User: The target is a nucleotide-binding protein from Bordetella: MSARDPNCPLCQTDGGELIWQGAHLRVIDAQDPDYPGFTRIIWTAHLPEMTSLSTRGRDLLMRAVYAVEQAQHDILQPDKINLAALGNMVPHLHWHIIPRWREDRHFPGAVWAAPRFATGQEPADFLARRAALASRRQRYHDRLIENMNALLWH
The starting design is a 68-residue minibinder: NTIMTDAEYNRLWNAMLAGQLPTADPLRAAIEALRSSIRAGGGTERVRKLLAILEYFLARQEARERRR

In silico complex, binder last:
Amino acid sequence: MSARDPNCPLCQTDGGELIWQGAHLRVIDAQDPDYPGFTRIIWTAHLPEMTSLSTRGRDLLMRAVYAVEQAQHDILQPDKINLAALGNMVPHLHWHIIPRWREDRHFPGAVWAAPRFATGQEPADFLARRAALASRRQRYHDRLIENMNALLWH
Amino acid sequence: NTIMTDAEYNRLWNAMLAGQLPTADPLRAAIEALRSSIRAGGGTERVRKLLAILEYFLARQEARERRR
Repeated sequence: MSARDPNCPLCQTDGGELIWQGAHLRVIDAQDPDYPGFTRIIWTAHLPEMTSLSTRGRDLLMRAVYAVEQAQHDILQPDKINLAALGNMVPHLHWHIIPRWREDRHFPGAVWAAPRFATGQEPADFLARRAALASRRQRYHDRLIENMNALLWH
Repeated sequence: NTIMTDAEYNRLWNAMLAGQLPTADPLRAAIEALRSSIRAGGGTERVRKLLAILEYFLARQEARERRR
């Protein structure tokens, strides 16, 4: 793959709401209403796999993943965090960092499995948690930026 | 007529990245709505870029369905 592909959506757009931008990767909010704080890290160059990166690039990207996970843990307090690098539809290297709650739409299944309840049939505990998380969105973004800036310093 | 809302776009985008879209029908509908908007004079740079992204996803979704 070339360093940039004009037909790749992740080369052409941020891939979501931009939270933080560095020289080698960016961090975006996926804006998924079911998963407040669902975050992606997108490698800048159009490369398909972790092993396409130098060992230093692999280390940098994984440290960014851990920095996002830590911000989710500290601010959003999920029951679990899921980490995935898939790329079957868009091969441009990116990671999903997904906060999970026991009352979320798919728990304990993956966010891509069959949902436990349909749109419009959300239980009260799900709705209450989603509403509570809305007030933490900016605090989460601020902490994430703080973590990413600290990472680049080191 | 009108540009796809940010929420509609994000749901479609997230479904495509996750491989959750069972058929290409929602993509075809969204593409036709954008093409219609462009024919009616609503062809901003943002609308044209969104159309190109949805066409990229459509091609991949159709290839996936043929492999069934």
Where do they meet?

Expert: Every structure and binding outcome here is computed, with nothing measured. On binder helix 1, Trp13 lies against target Pro9, Leu10 and Gly15, Asn14 hydrogen-bonds to target Arg40, and Leu17 meets target Arg40 and Val90. Binder Ala18 and Gln20 rest against target Trp112. Binder helix 3 covers target Asn7, Pro9, Thr13, Met89 and Val90. Each round makes replacements in the parent, the best design up to that point.

User: What is the expected affinity change for Leu17Tyr with Gln20Lys?

Expert: A predicted decrease. The variant has no reliable placement on the target. Tyrosine may be too bulky for leucine's spot by target Arg40 and Val90, or the loop lysine may suit target Trp112 less than glutamine does. This round cannot separate the two.

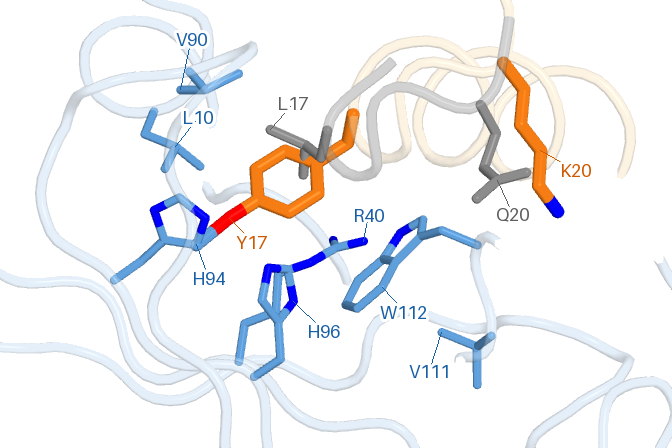
Leu17Tyr and Gln20Lys near target Arg40, Val90 and Trp112, with old side chains gray, new ones orange and target residues blue. Here and below, any dashes link polar atoms that lie close in one sampled model; the text follows the consensus of the predictions, so the two can differ.

User: Should I order Asn14Ala with Phe57Asn and Arg64Ala? Does it bind better or worse than the parent?

Expert: Far worse; predicted binding drops sharply. In the parent, Asn14 bonds to target Arg40, while on helix 3 Phe57 covers target Val90 and Arg64 grazes target Met89. The variant's position is uncertain. Losing an aromatic ring over a hydrophobic patch is one plausible cause.

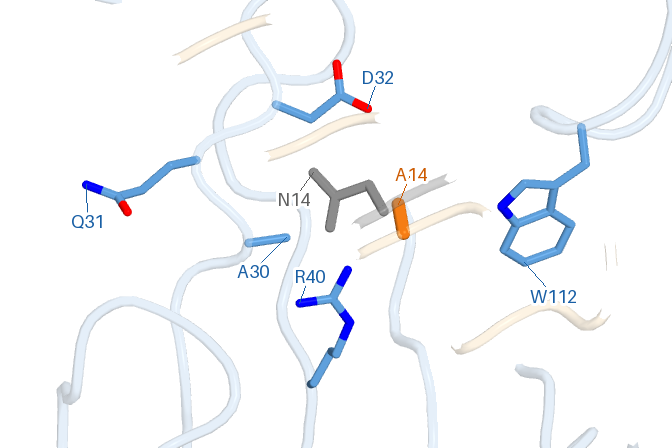
Asn14Ala near target Ala30, Asp32 and Arg40.

User: What does Tyr56His do to the strength of the complex?

Expert: It strengthens the modelled complex greatly, and this becomes the parent. On helix 3, tyrosine touches target Asn7 and Pro9, whereas histidine keeps only Asn7. Binder Met16 now reaches target Pro9, binder Trp13 meets target Thr13, and binder Asn14 settles against target Arg40, although binder Arg60 leaves target Met89. The smaller ring may let helix 1 seat more closely.

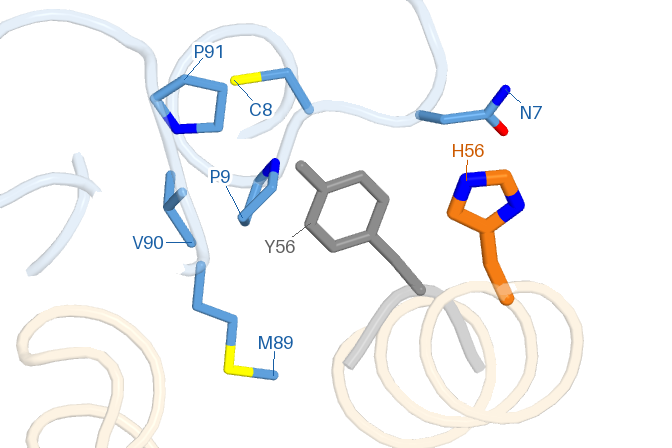
Tyr56His near target Asn7, Pro9 and Met89.

User: How is affinity expected to change with Asn14Tyr and Gly19Phe?

Expert: A large decrease is predicted. The parent's Asn14 bonds to target Arg40 and the backbone of target Ala30, and its loop Gly19 just brushes target Met89. No dependable bound arrangement emerges for the variant, perhaps because large rings crowd these positions.

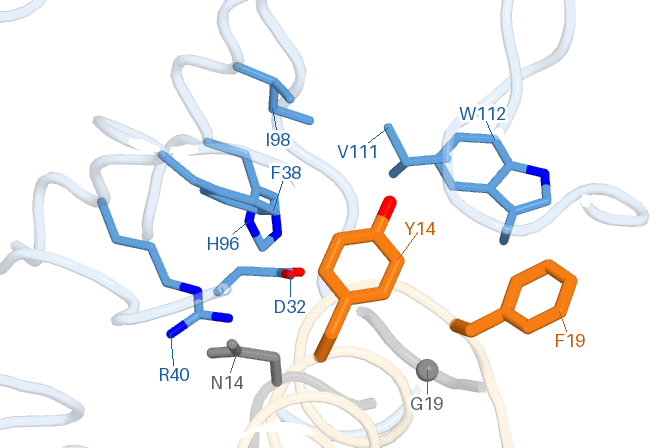
Asn14Tyr and Gly19Phe with target Asp32, Arg40 and Trp112.

User: Would Arg11Lys, Trp13Tyr and Met16Lys together bind better or worse?

Expert: Much worse, by prediction. All sit on helix 1, where Arg11 meets target Pro33, Trp13 covers target Pro9, Thr13 and Gly15, and Met16 spans target Pro9 and Met89. The new contacts cannot be trusted. A charged lysine between those last two nonpolar residues could be costly, though the other replacements may contribute.

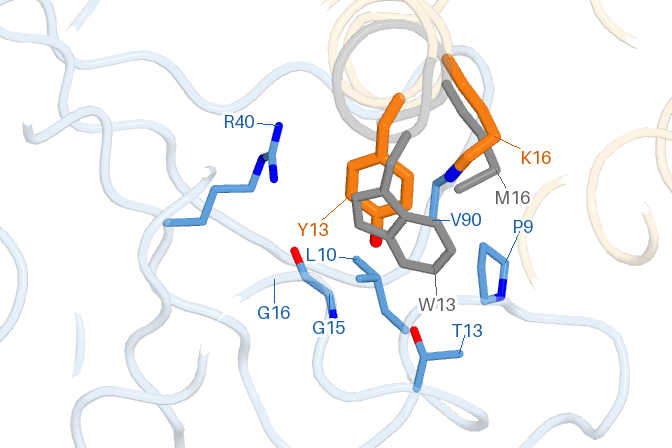
Trp13Tyr and Met16Lys near target Pro9, Thr13 and Gly15.

User: What do Asn10Leu and Met16Gln do to the complex?

Expert: They are predicted to weaken it severely. On helix 1, leucine cannot make Asn10's side-chain hydrogen bond to the backbone of target Gln31, and glutamine offers a polar amide where methionine meets target Pro9 and Met89. Either could matter, and the variant cannot be placed with confidence.

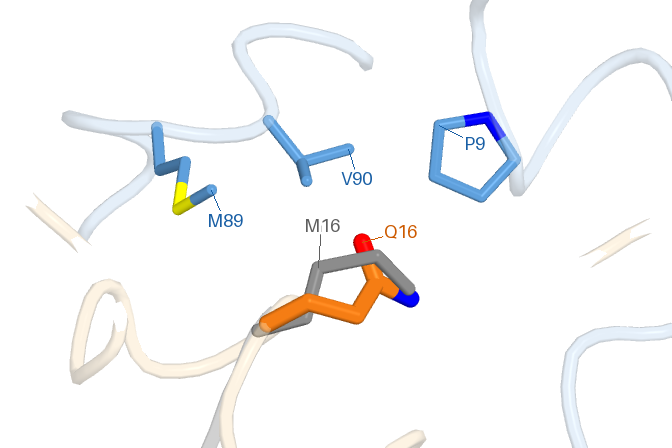
Met16Gln near target Pro9, Met89 and Val90.

User: What affinity change is expected from Leu17Val, Leu21Trp and His56Thr?

Expert: A computed decrease. Binder Val17 touches target Arg40 and His94 but loses leucine's reach to target Leu10 and Val90. Binder Thr56 lets go of target Asn7, while Trp21 in the binder's loop keeps the contact with target Met89. Binder Arg11 gains a salt bridge to target Asp34 but nears the like-charged target Arg130. The shorter side chains at 17 and 56 may leave the interface underfilled.

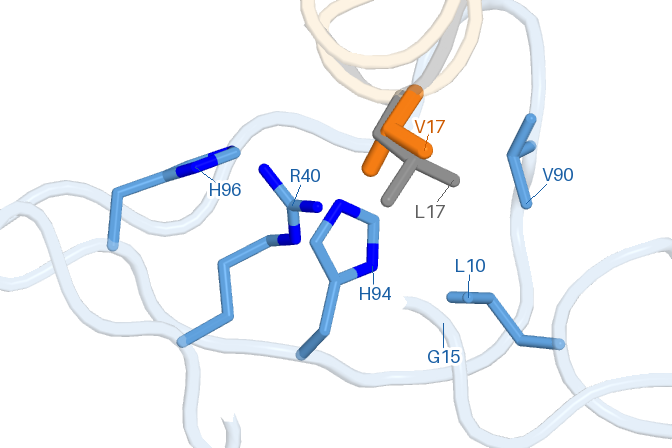
Leu17Val near target Leu10, Arg40, Val90 and His94.

User: I'm considering ordering Trp13Phe with Ala18Gly. Is it better or worse than the parent?

Expert: Better; predicted binding improves, and both helix 1 replacements carry forward. Phe13 stays against target Pro9 and Gly15, giving up target Thr13 and tryptophan's hydrogen bond to the Gly15 backbone. Gly18 only skims target Trp112, where alanine rests against it. Binder Asn14 gains a hydrogen bond to target Asp32, and binder Lys49 one to the backbone of target Gln12, while some other contacts lapse. Less bulk may let the helix settle differently, but neither replacement can be credited alone.

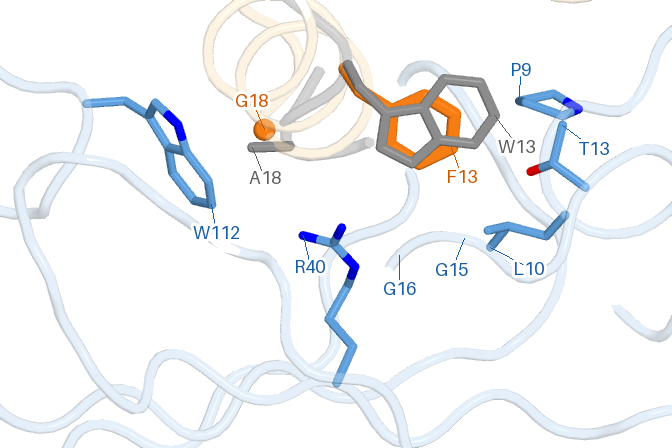
Trp13Phe and Ala18Gly near target Pro9, Gly15 and Trp112.

User: What does Asn14Gly do to the strength of the complex?

Expert: Nothing notable in the prediction, so the parent keeps Asn14. Glycine gives up hydrogen bonds to target Ala30, Asp32 and Arg40, and only grazes target Arg40 and Trp112. Binder Met16 gains contact with target Val90. Those bonds may bring little net benefit, since polar groups must shed water to form them.

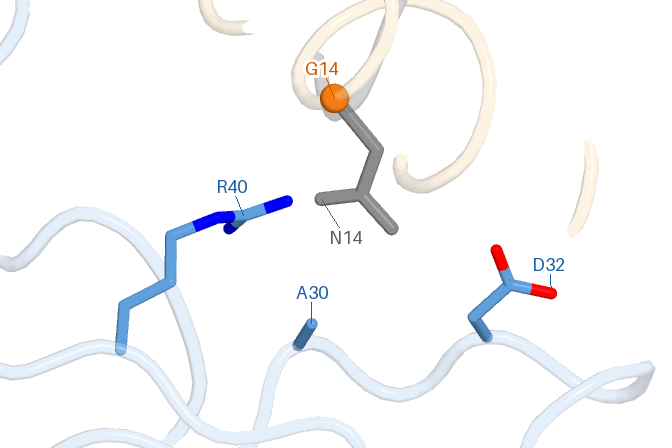
Asn14Gly near target Ala30, Asp32 and Arg40.

User: What is the expected affinity change for Asn10Trp, Leu17Met and Pro26Lys?

Expert: A predicted increase, making this the parent. Binder Trp10 trades a hydrogen bond to the backbone of target Gln31 for ring packing across target Gly16 and Gln31. Binder Met17 keeps leucine's partners, target Leu10, Arg40, Val90 and His94. Position 26, on binder helix 2, stays off the target. A broader ring, a more flexible hydrophobic chain or removal of a helical proline could each help.

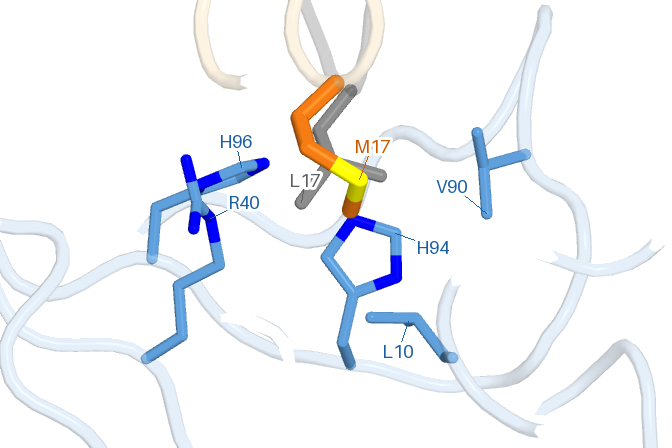
Leu17Met near target Leu10, Arg40, Val90 and His94.

User: If I order Tyr9Phe with Arg48Leu, should I expect better or worse binding?

Expert: Far worse; modelled binding falls steeply. These positions, on helices 1 and 3, make no lasting target contact before or after. Yet the binder shifts, and its Met16 loses target Pro9. Contacts at the replaced positions do not explain why.

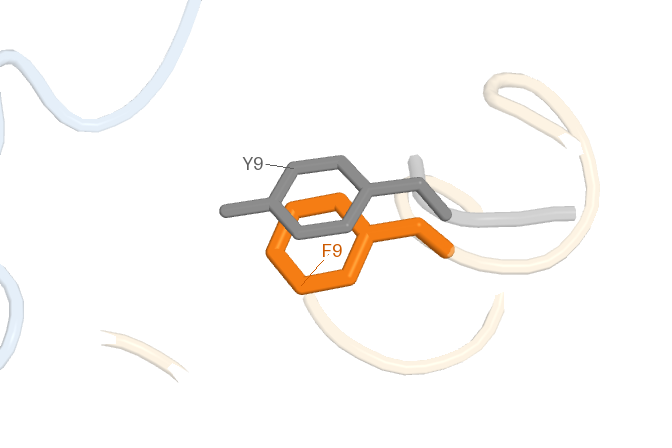
Tyr9Phe, with no target residue close enough to draw.

User: How do Asp25Ala, Gly43Ala and Ala52Pro affect the complex's strength?

Expert: They weaken it greatly in the prediction. None engages the target in either form, but binder Met16 loses target Pro9 and binder Lys49 loses target Gln12, while the backbone of binder Asn14 gains a bond to target Trp112. Proline lacks the backbone NH that a helix needs, so Pro52 may distort helix 3, though it is not tested alone.

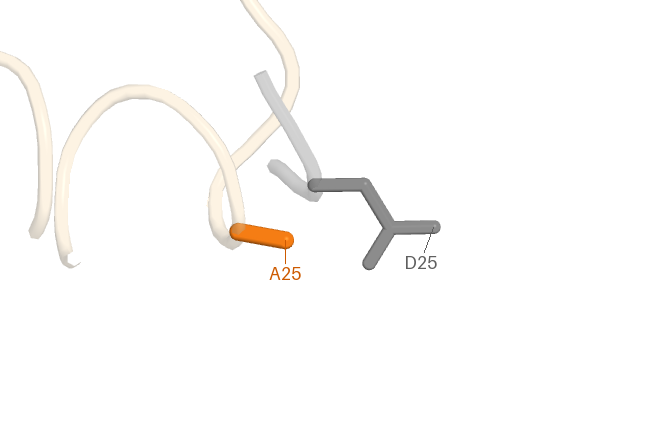
Asp25Ala, with no target residue nearby.

User: What affinity change is expected for Gly43Ala, Arg60Lys and Arg68Gln?

Expert: None to speak of is predicted, and the parent stays. Loop positions 43 and 68 and helix 3 position 60 have no steady target partner either way. Gly43Ala looks tolerable here, which points toward Asp25Ala or Ala52Pro in the previous round.

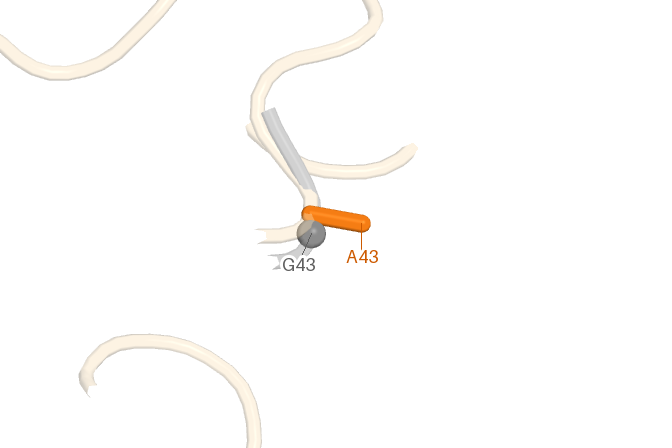
Gly43Ala, with no target residue in view.

User: Before I order Asn1Asp, Pro22Asp and Ala59Arg, is that variant better or worse?

Expert: Neither; predicted binding is about the same. In the binder's loop, Asp22 newly brushes target Met89, Leu21 loses that residue, and Gln20 gains a hydrogen bond to the backbone of target Trp112. These changes may offset each other. Positions 1 and 59 remain off the interface.

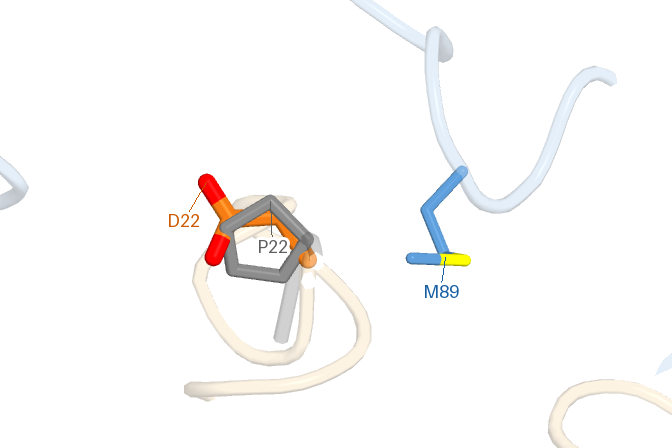
Pro22Asp near target Met89.

User: What do Asn1Asp, Gly43Ala and Ala63Glu do to the complex?

Expert: Nothing notable to its computed strength. These sites, at the binder's N-terminus, in a loop and on helix 3, hold no target contact before or after, so the added negative charges probably face solvent.

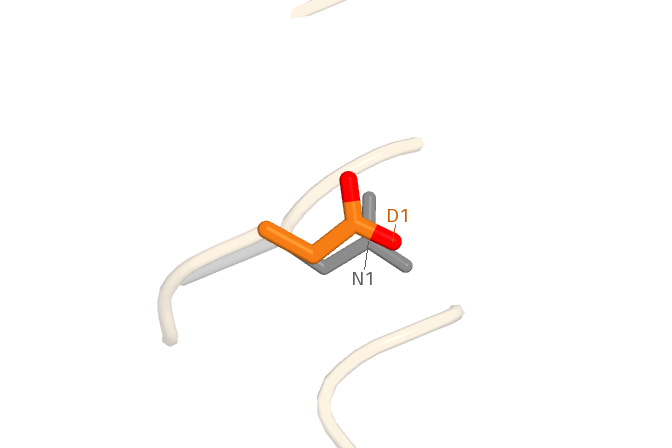
Asn1Asp, with no target residue nearby.

User: What is the expected affinity change for Arg68Gln alone?

Expert: Essentially none is predicted. Neither arginine nor glutamine at the binder's C-terminus engages the target, so that charge appears dispensable.

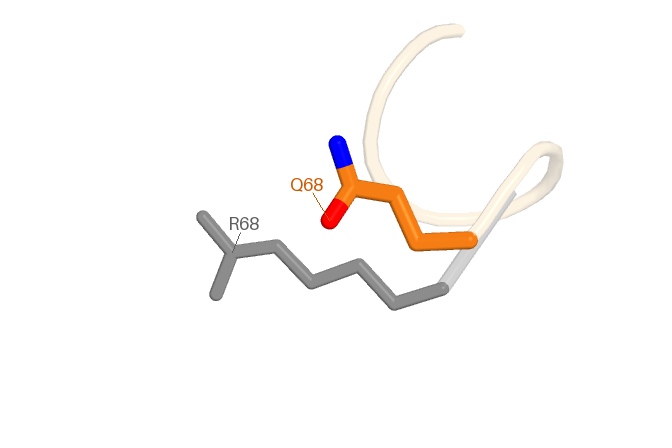
Arg68Gln, with no target residue in view.

User: Would Arg48Leu with Ala63Glu be a better or worse binder to order?

Expert: Neither; it is expected to bind much like the parent. Both helix 3 positions stay clear of the target. Arg48Leu is tolerated here, so it does not always bring the large loss seen alongside Tyr9Phe.

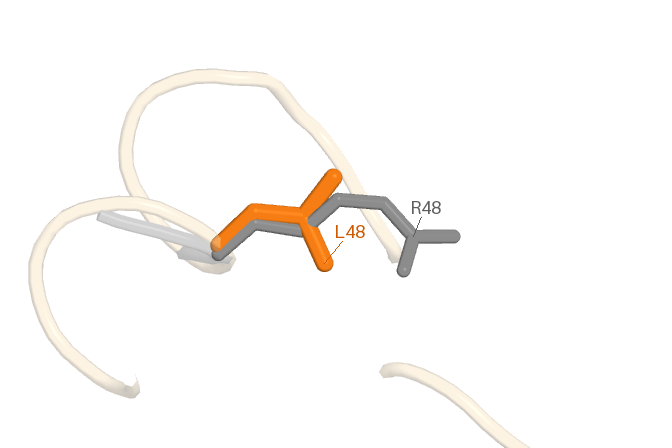
Arg48Leu, with no target residue nearby.

User: What do Asn1Asp, Pro22Asp and Arg60Lys do to the complex's strength?

Expert: Nothing notable, by prediction. None of the three holds a target contact before or after. Binder Gln20 again bonds to the backbone of target Trp112, with no evident benefit.

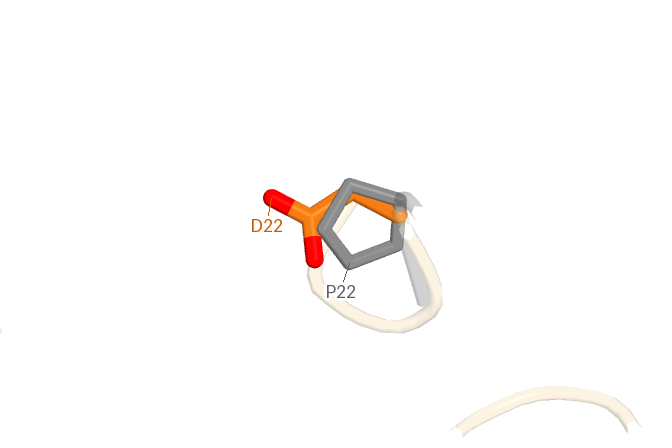
Pro22Asp, with no target residue close enough to draw.

User: How is affinity expected to change with Tyr9Phe, Arg60Lys and Arg68Gln?

Expert: Hardly at all in the prediction, so the parent stands. All three remain off the target, and binder Gln20 makes the same extra bond to target Trp112. Tyr9Phe is thus tolerated too. Its poor result with Arg48Leu may reflect that pairing or uncertainty in the prediction.

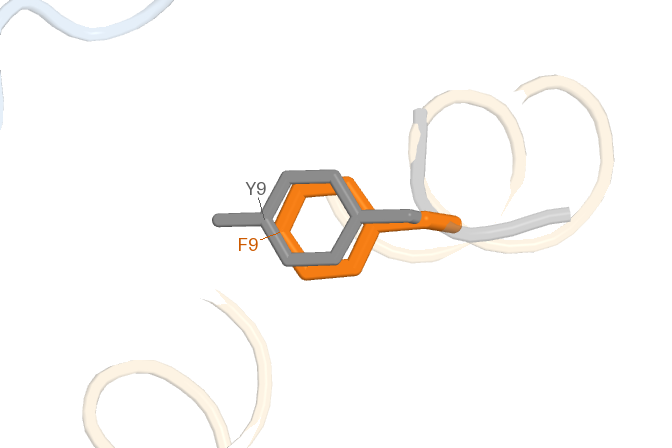
Tyr9Phe, with no target residue in view.

User: Which design is best overall?

Expert: The one carrying Tyr56His, Trp13Phe, Ala18Gly, Asn10Trp, Leu17Met and Pro26Lys. It is predicted to bind far better than the start, with a confidently modelled interface. Its sequence is: NTIMTDAEYWRLFNAMMGGQLPTADKLRAAIEALRSSIRAGGGTERVRKLLAILEHFLARQEARERRR

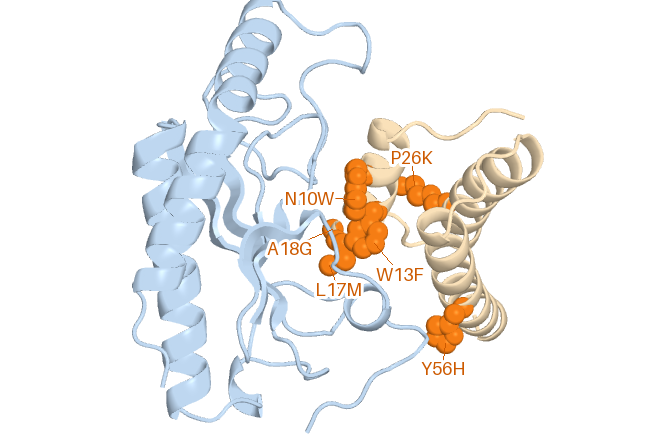
The whole final complex, with the target pale blue, the binder pale orange and side chains that differ from the start as orange spheres.

User: What does this target want from a binder?

Expert: The predictions favor a closely fitted, largely hydrophobic face on helix 1. That means aromatic Trp10 over target Gly16 and Gln31, Phe13 over target Pro9 and Gly15, flexible Met16 between target Pro9 and Met89, and Met17 among target Leu10, Arg40, Val90 and His94. Small residues suit binder positions 14 and 18, and the hydrogen bonds of Asn14 appear optional.

On helix 3, histidine over tyrosine at 56, beside target Asn7, is the one gain traced to a single replacement. Nonpolar binder residues complete the interface, with Ile53 on target Pro9, Phe57 on target Met89 and Val90, and loop Leu21 on target Met89.

The predictions disfavor variants with polar residues at binder positions 16 or 57, large rings at 14 or 19, tyrosine or valine at 17, or proline within helix 3, although each of these comes with other replacements. They also disfavor Tyr9Phe paired with Arg48Leu, and offer no gain from changing charges at the binder's ends.